Let's begin with a phenylalanine. It sits on a helix of our target, an Immunity protein 35 domain-containing protein, in a site that also takes in nearby strands and loops. Our binder is an antibody Fv. Nothing here is measured in a lab: the structures are computed, and every outcome is a prediction drawn from them.

Here is the target: MLFQDAYEAAQRYLDEHMRSTHKMEIVVASCAEYPGAWVFGYNTRRFLADGDLMATLVGNGPVVVPKDGGAIYLGSSASPIADQLA

And here is the starting antibody: VH: QVQLQQSGPRLVRPSQTLSLTCAISGDSVSSTNSAWSWIRQSPSRGLEWLGRTLYRSRWNDDYAVSVKSRITVNPDTSRNQFTLQLNSVTPEDTALYYCARMNMDYINPMLAFDYWGQGTLVTVSS VL: QSALTQPASVSGSPGQSITISCTGTSSDIGRFDLVSWYQQHPDKAPKVLLYEVSNRASGVSSRFSGSKSGNTASLTISGLQAEDQADYHCSSASPSDWKVFGGGTKLTVL

Backbone model:
Amino acid sequence: MLFQDAYEAAQRYLDEHMRSTHKMEIVVASCAEYPGAWVFGYNTRRFLADGDLMATLVGNGPVVVPKDGGAIYLGSSASPIADQLA
Amino acid sequence: QVQLQQSGPRLVRPSQTLSLTCAISGDSVSSTNSAWSWIRQSPSRGLEWLGRTLYRSRWNDDYAVSVKSRITVNPDTSRNQFTLQLNSVTPEDTALYYCARMNMDYINPMLAFDYWGQGTLVTVSS
Amino acid sequence: QSALTQPASVSGSPGQSITISCTGTSSDIGRFDLVSWYQQHPDKAPKVLLYEVSNRASGVSSRFSGSKSGNTASLTISGLQAEDQADYHCSSASPSDWKVFGGGTKLTVL
């Protein structure tokens, strides 16, 4: 799976599950590649650009896009994603 | 690993400017994954967040309401450090001063102070 | 006068469980899950224990747990040990200041 395919899948996931019910603009903030998955961090533009803690999403684990074509899911925010994918 | 090493004078006279430095190793003061704060501790008020700087496209500063008129937090990328300047000090500014990092990683951010300097006891008196 | 209210002291015996409360308002603790807890031994800098109410920082024992109900966050220490004797501080995001702290709680292990 190429980065572009994973990125587009993550954006669709955010459109369907996060942006449809959230009032503030949500943007992809980071990407990390793991042996079996692409992982995308996201938050509000106001948190990412200004550090505004009052605008931050809470408990929003990253979007995990499995390279094998498995279902996209949210990782847990309770531990490092590397530990969850091991 | 990230380490924060504080330096600066321990005795300051009333009406002068308190200046402290926090040197960073194991991270960059300009890292977009980190915010850099000054926090003080006194017996009467406990821990008190004073202000911070962070780099996101530009330097962003924020300060506690109680000190906003007198405080500046300055990054120095060439020396990989950041400083506190607190103007017009009074004996009520006597405290143990800490610098601290907030982890703001994009993936699984902690949003808590995960590394602290060793502390500097600053006395404000004549 | 701290922004968040903690009991000044709590005590317990080895092996017991204790709970330290941290009470804020509907604008800080009640609004956001941005509570963190710090342990501070004498003459040492604070050390983060928990973040986001209940998540343990790396290397922190599972004996430390956190929760929140309404405007009150709680730190629970199970299986109390002598080395748990320390000061404990809570913190939250706030609408006026980026972060605010509680007044601190001295834990004595009897």
């Amino acid at each position: 799976m190429l980065f572009q395919d994973a990125y587009e899948a993550a954006q669709r996931y955010l459109d369907e599950h996060m942006r449809s019910t959230h009032k503030m603009e949500i943007v992809v903030a980071s990407c990390a590649e793991y042996p079996g998955a692409w992982v995308f961090g996201y938050n509000t533009r106001r948190f990412l650009a200004d550090g505004d803690l009052m605008a931050t999403l809470v408990g929003n684990g990253p979007v995990v896009v499995p390279k094998d074509g498995g279902a996209i899911y949210l990782g847990s925010s309770a531990s490092p994603i590397a530990d969850q994918l091991a | 690993q990230v380490q924060l090493q504080q330096s600066g004078p321990r005795l300051v006279r009333p009406s002068q400017t308190l200046s402290l430095t926090c040197a960073i190793s194991g991270d960059s003061v300009s890292s977009t994954n980190s915010a850099w704060s000054w926090i003080r501790q006194s017996p009467s008020r406990g821990l008190e967040w004073l202000g911070r700087t962070l780099y996101r496209s530009r330097w962003n500063d924020d300060y506690a309401v109680s000190v906003k008129s007198r405080i500046t937090v300055n990054p120095d990328t060439s020396r990989n450090q950041f400083t506190l300047q607190l103007n017009s000090v009074t004996p009520e500014d006597t405290a143990l001063y800490y610098c601290a990092r907030m982890n703001m990683d994009y993936i699984n951010p902690m949003l808590a102070f995960d590394y602290w300097g060793q502390g500097t006891l600053v006395t404000v008196s004549s | 006068q701290s922004a968040l209210t903690q009991p000044a002291s709590v005590s317990g015996s080895p092996g017991q469980s204790i709970t330290i409360s941290c009470t804020g308002t509907s604008s800080d603790i009640g609004r956001f899950d941005l509570v963190s807890w710090y342990q501070q031994h004498p003459d040492k800098a604070p050390k983060v224990l928990l973040y986001e109410v209940s998540n343990r920082a790396s290397g922190v024992s599972s004996r430390f747990s956190g929760s929140k109900s309404g405007n009150t966050a709680s730190l629970t220490i199970s299986g109390l040990q002598a080395e748990d004797q320390a000061d404990y501080h809570c913190s939250s995001a706030s609408p006026s200041d980026w972060k605010v702290f509680g007044g601190g709680t001295k834990l004595t292990v009897l």

Antibody residues carry HC or LC, for heavy or light chain, and are numbered sequentially along each chain. All other residues belong to the target. We compare each variant with the baseline, the best design so far, and keep its substitutions only if it improves on that.

The first variant, LC F32Y, leaves predicted binding essentially unchanged. Either ring at this CDR-L1 position rests against the target's helical Met54, and the added hydroxyl finds no hydrogen-bond partner on the target. Elsewhere, HC Arg58 loses its salt bridge to Asp50, while CDR-H2 gains packing against Leu53.

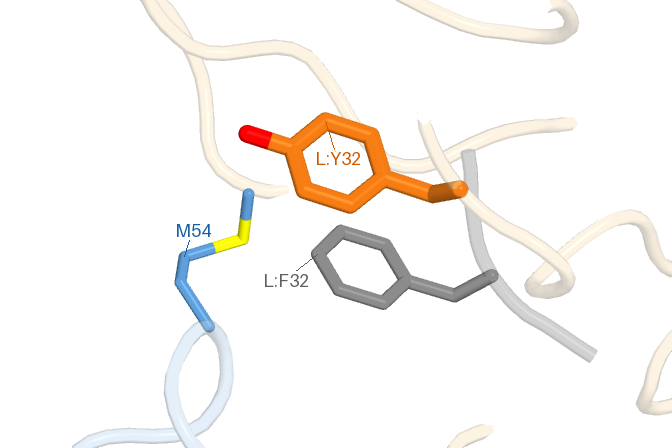
LC F32Y beside target Met54, with the old side chain gray, the new one orange and the target blue. In every panel, a dashed line is a polar contact in that particular model; only those that persist from model to model count as bonds in the text.

LC W98M is predicted to bind better and becomes the baseline. In CDR-L3, tryptophan lies against Leu53 and hydrogen-bonds to the backbone of Gly51. Methionine keeps only the Leu53 contact, and packing shifts elsewhere, with HC Met104 now reaching Gly51. These contacts don't clearly explain the gain.

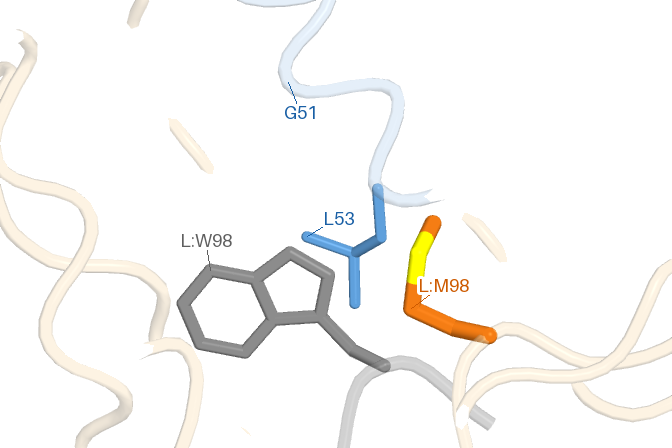
LC W98M with target Gly51 and Leu53.

With HC N60L + HC Y106T + HC N108D, predicted binding is greatly improved, and we carry all three forward. In CDR-H3, threonine gives up the tyrosine's contacts with Leu48 and Asn43 to sit against Ala29 and hydrogen-bond to Ser30 on the target's strand. HC Asp108 trades Ser77 for Pro80 and Ile81, bonding to the latter's backbone. Between them, HC Ile107 gains Ser30, Cys31 and Ala32, while in CDR-H2, HC Leu60 meets Asp50 as asparagine does. Perhaps the smaller threonine lets the loop settle against the strand, but this variant can't assign the credit.

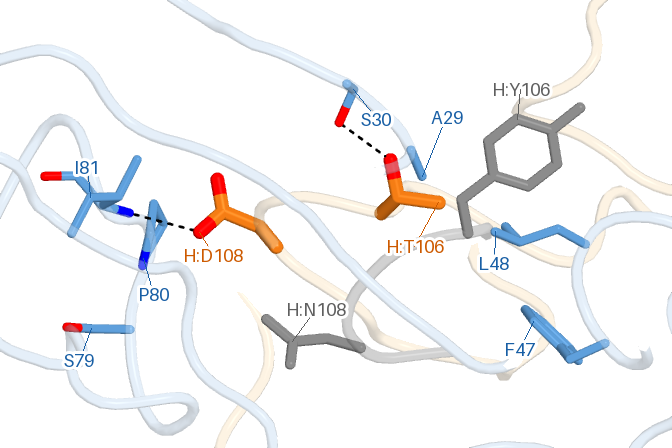
HC Y106T + HC N108D among target Ala29, Ser30, Leu48, Pro80 and Ile81.

Next, HC R52I + LC S94T is predicted to bind far worse. The CDR-H2 arginine donates hydrogen bonds to the backbone of Asp50 and Gly51. Isoleucine's side chain cannot, and makes no lasting contact. LC position 94 only grazes Met54 either way, so the lost arginine is the likelier cause.

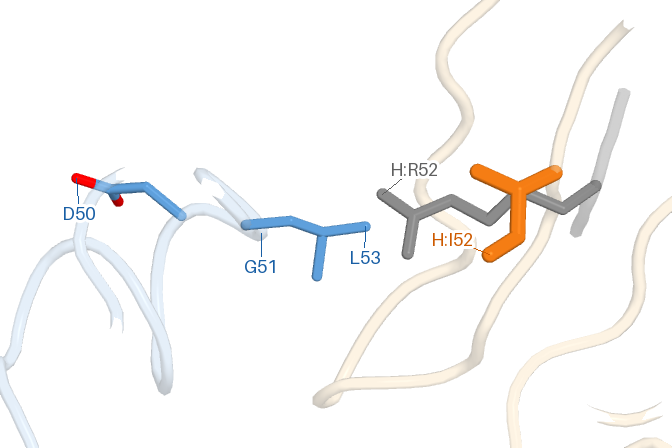
HC R52I near target Asp50, Gly51 and Leu53.

HC L60K + HC T106W + LC E52D sharply reduces predicted binding. Lysine adds a salt bridge to Asp50, and tryptophan reaches Leu48 and Asn43 but forfeits the Ser30 hydrogen bond. The shorter LC Asp52 loses the bond to Gly59's backbone. The pose shifts, and HC Ile107 leaves Ser30, Cys31 and Ala32. That fits the idea that bulk at HC position 106 holds the loop off the strand, though any of the three could contribute.

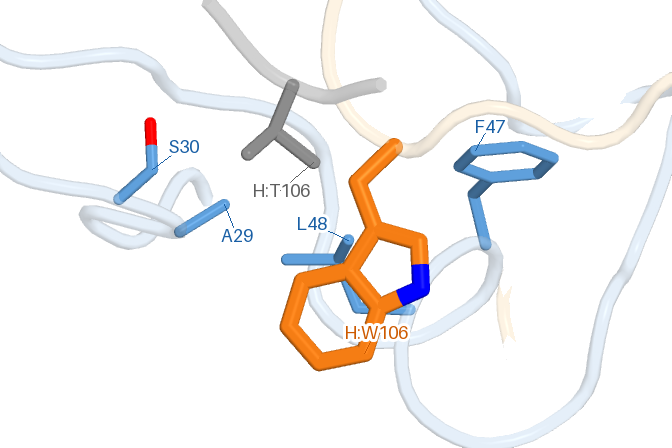
HC T106W with target Ala29, Ser30, Phe47 and Leu48.

Now take LC E52N alone: predicted binding is reduced. This CDR-L2 glutamate lies along Val58 and bonds to the backbone of Gly59, whereas asparagine only brushes Val58. The target loop seems to suit glutamate's reach, and possibly its charge. HC Arg52 also loses its bond to Gly51.

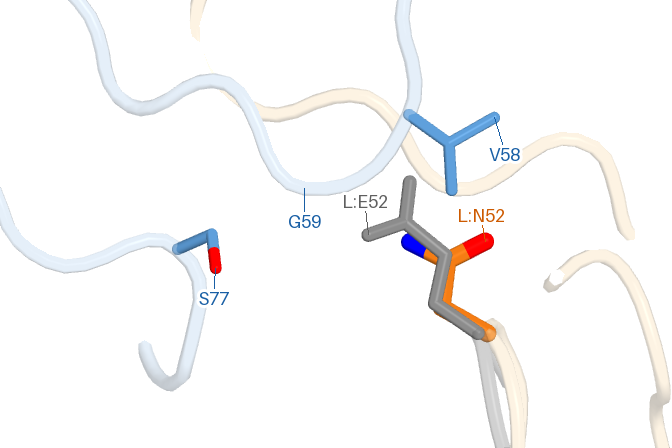
LC E52N beside target Val58, Gly59 and Ser77.

HC L111I + LC S94N + LC M98F is predicted to bind worse. HC Leu111, in CDR-H3, spans Phe47, Leu53 and Thr56, while isoleucine, which branches nearer the backbone, misses Thr56. LC Phe98 still meets Leu53, and LC Asn94 stays at the fringe of Met54. Leucine's shape may matter, but it isn't tested alone.

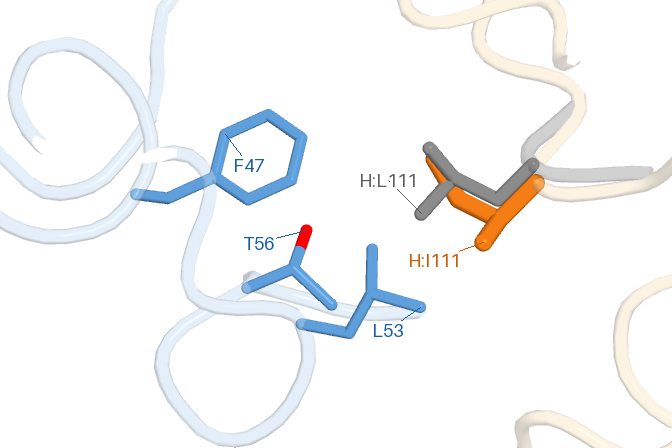
HC L111I with target Phe47, Leu53 and Thr56.

For HC D108N + LC M98W, predicted binding is reduced. Asparagine keeps Pro80 and the backbone bond to Ile81, but no longer packs against Ile81. Tryptophan regains its bond to Gly51 as HC Arg52 loses its own, and LC Asn55 lets go of Ser77. Either substitution could be responsible.

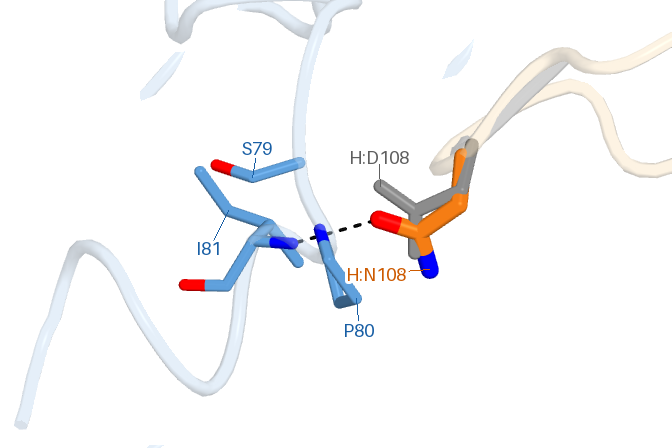
HC D108N beside target Ser79, Pro80 and Ile81.

The single substitution LC L34M is predicted to bind far worse. Leucine in CDR-L1 rests on Val58, and methionine keeps that contact and adds Thr56. So the contacts don't account for the drop. Possibly this spot prefers a compact, branched side chain to a long, flexible one.

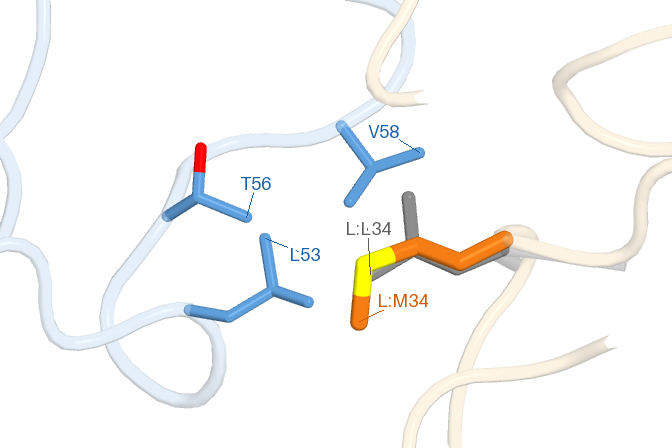
LC L34M near target Leu53, Thr56 and Val58.

With LC R31G + LC L34I + LC N55T, predicted binding is greatly reduced. Glycine removes a glancing contact with Met54, and isoleucine keeps Val58 while adding Leu53. In CDR-L2, threonine only skims Ser77 and Ala78, where asparagine bonds to the first and packs against the second. Both that loss and the altered shape at LC position 34 are plausible causes.

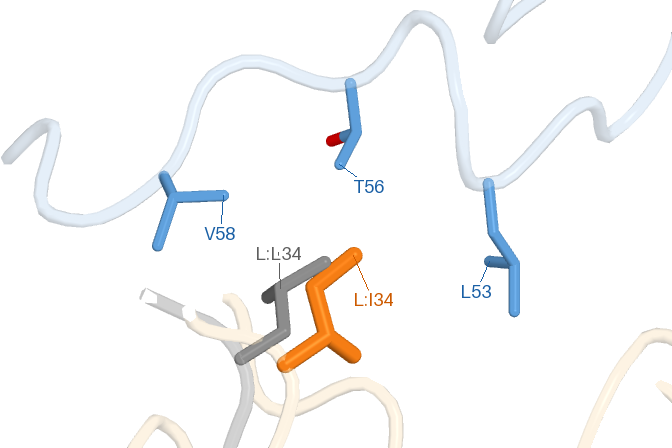
LC L34I with target Leu53, Thr56 and Val58.

HC D108N + LC P95N is predicted to bind much worse. This time HC Asn108 leaves Pro80 and Ile81 for Ser77, and its neighbours lose the Ser30 hydrogen bond and the packing against Cys31 and Ala32. In CDR-L3, proline's nonpolar ring sits against Met54, which asparagine hardly reaches. Both loops lose contact, so the cost may be shared.

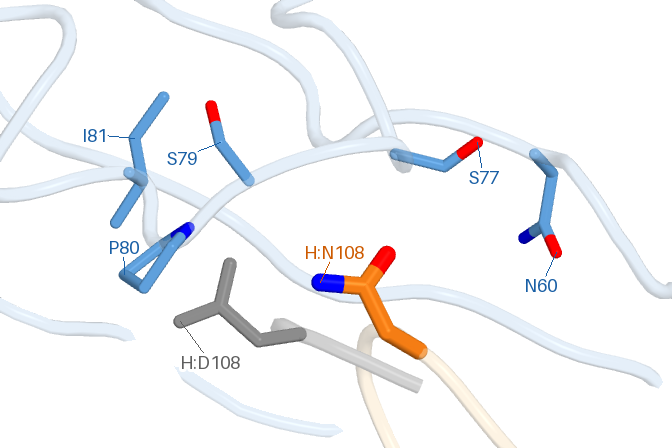
HC D108N among target Ser77, Ser79, Pro80 and Ile81.

LC D33G + LC M98W improves predicted binding and becomes the baseline. LC position 33 only grazes Val58, before and after. Tryptophan keeps Leu53 and takes over the Gly51 backbone bond from HC Arg52. Since methionine fares better in the earlier direct comparison, the glycine may be what helps, by removing a charge or freeing CDR-L1. But the heavy chain has changed since then, and the contacts don't settle it.

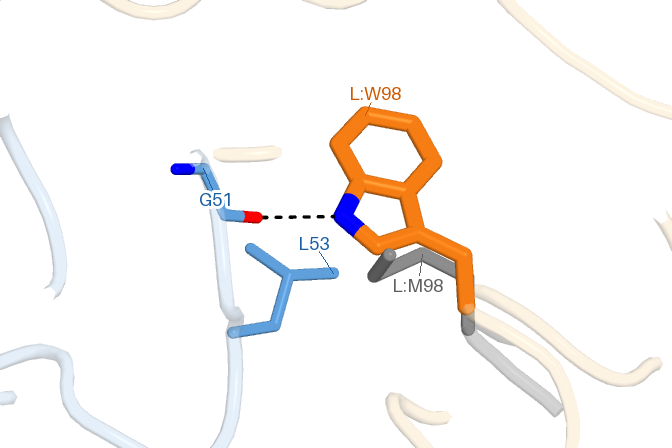
LC M98W beside target Gly51 and Leu53.

HC I107R + LC L34N is predicted to bind far worse, and the antibody can't be placed reliably, so we have no new contacts to read. In the baseline, HC Ile107 nestles among Ser30, Cys31, Ala32, Val39, Pro62 and Ile81, and LC Leu34 covers Thr56 and Val58. A long, charged side chain and a polar amide probably suit these largely nonpolar surfaces poorly.

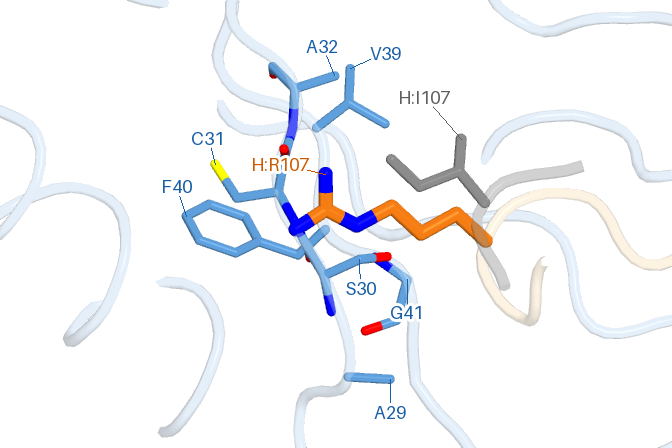
HC I107R laid onto the baseline's pose, near target Ser30, Cys31, Ala32 and Val39.

With HC T106H, predicted binding is reduced. Histidine touches Ala29 and Ser30 but lacks threonine's hydrogen bond, and HC Ile107 slips off Ser30 and Cys31. Here the position is isolated, which supports the inference that a small hydroxyl side chain both bonds to the strand and leaves its neighbour room.

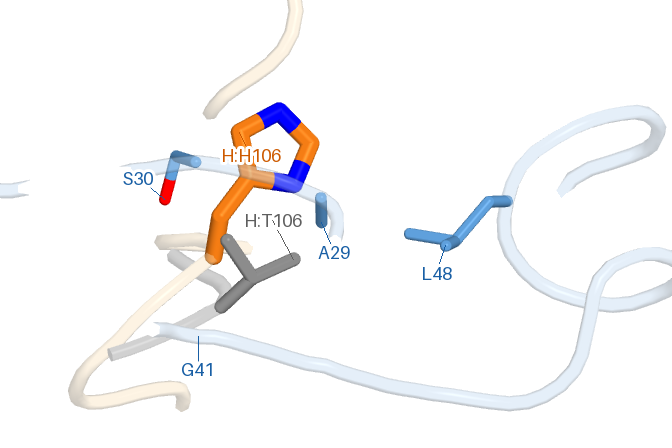
HC T106H with target Ala29, Ser30, Gly41 and Leu48.

HC L60I is predicted to bind about as well as the baseline, so leucine stays. Both isomers lean on Asp50, and the other contacts hold. Branching appears to matter little here.

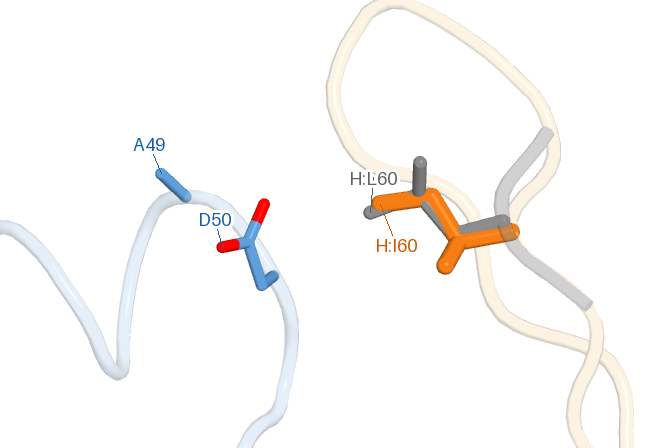
HC L60I beside target Ala49 and Asp50.

LC Y51S + LC N55Y is predicted to bind worse. Serine gives up the framework tyrosine's light touch on Ser77 and Ala78. The new LC Tyr55 only brushes Gly59 and Ser77, losing asparagine's Ser77 backbone bond and its packing against Ala78. A small amide may fit this loop better, although the two substitutions aren't separated.

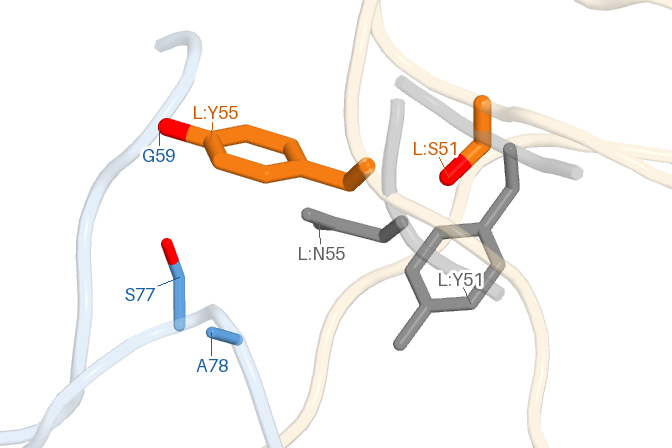
LC Y51S + LC N55Y near target Gly59, Ser77 and Ala78.

The best design overall therefore carries HC N60L + HC Y106T + HC N108D + LC D33G, with LC Trp98 as at the start. It is predicted to bind far better than the starting antibody, through a confidently modelled interface.

Here is its sequence: VH: QVQLQQSGPRLVRPSQTLSLTCAISGDSVSSTNSAWSWIRQSPSRGLEWLGRTLYRSRWLDDYAVSVKSRITVNPDTSRNQFTLQLNSVTPEDTALYYCARMNMDTIDPMLAFDYWGQGTLVTVSS VL: QSALTQPASVSGSPGQSITISCTGTSSDIGRFGLVSWYQQHPDKAPKVLLYEVSNRASGVSSRFSGSKSGNTASLTISGLQAEDQADYHCSSASPSDWKVFGGGTKLTVL

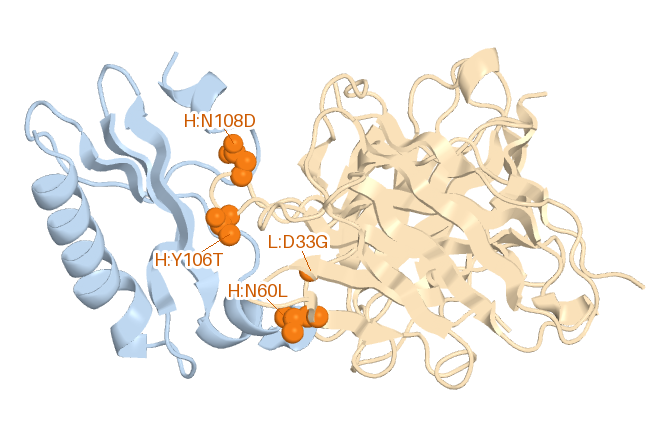
The whole final complex, with the target pale blue, the antibody pale orange and the side chains that differ from the start as orange spheres.

So what does this target want? In CDR-H3, the predictions favor a nonpolar HC Ile107 lying between the strands and Ile81. They favor flanking it with a small hydrogen-bonding threonine for Ser30 and an aspartate for Ile81's backbone, with HC Leu111 spanning Phe47, Leu53 and Thr56. On the light chain, they favor LC Leu34 against Val58 and nonpolar surfaces, such as LC Pro95 and LC Trp98, against Met54 and Leu53, with glycine at LC position 33 accompanying that tryptophan. Exposed target backbone appears to suit polar side chains of matching reach, namely LC Glu52, LC Asn55 and probably HC Arg52.

Conservative swaps at LC position 32 and HC position 60 look tolerable. The predictions argue against large rings at HC position 106, shorter side chains at LC position 52, replacing LC Leu34 and, less certainly, a charge at HC position 107. On this surface, an added contact or salt bridge is not enough to improve predicted binding, and the side chain's shape appears to matter too.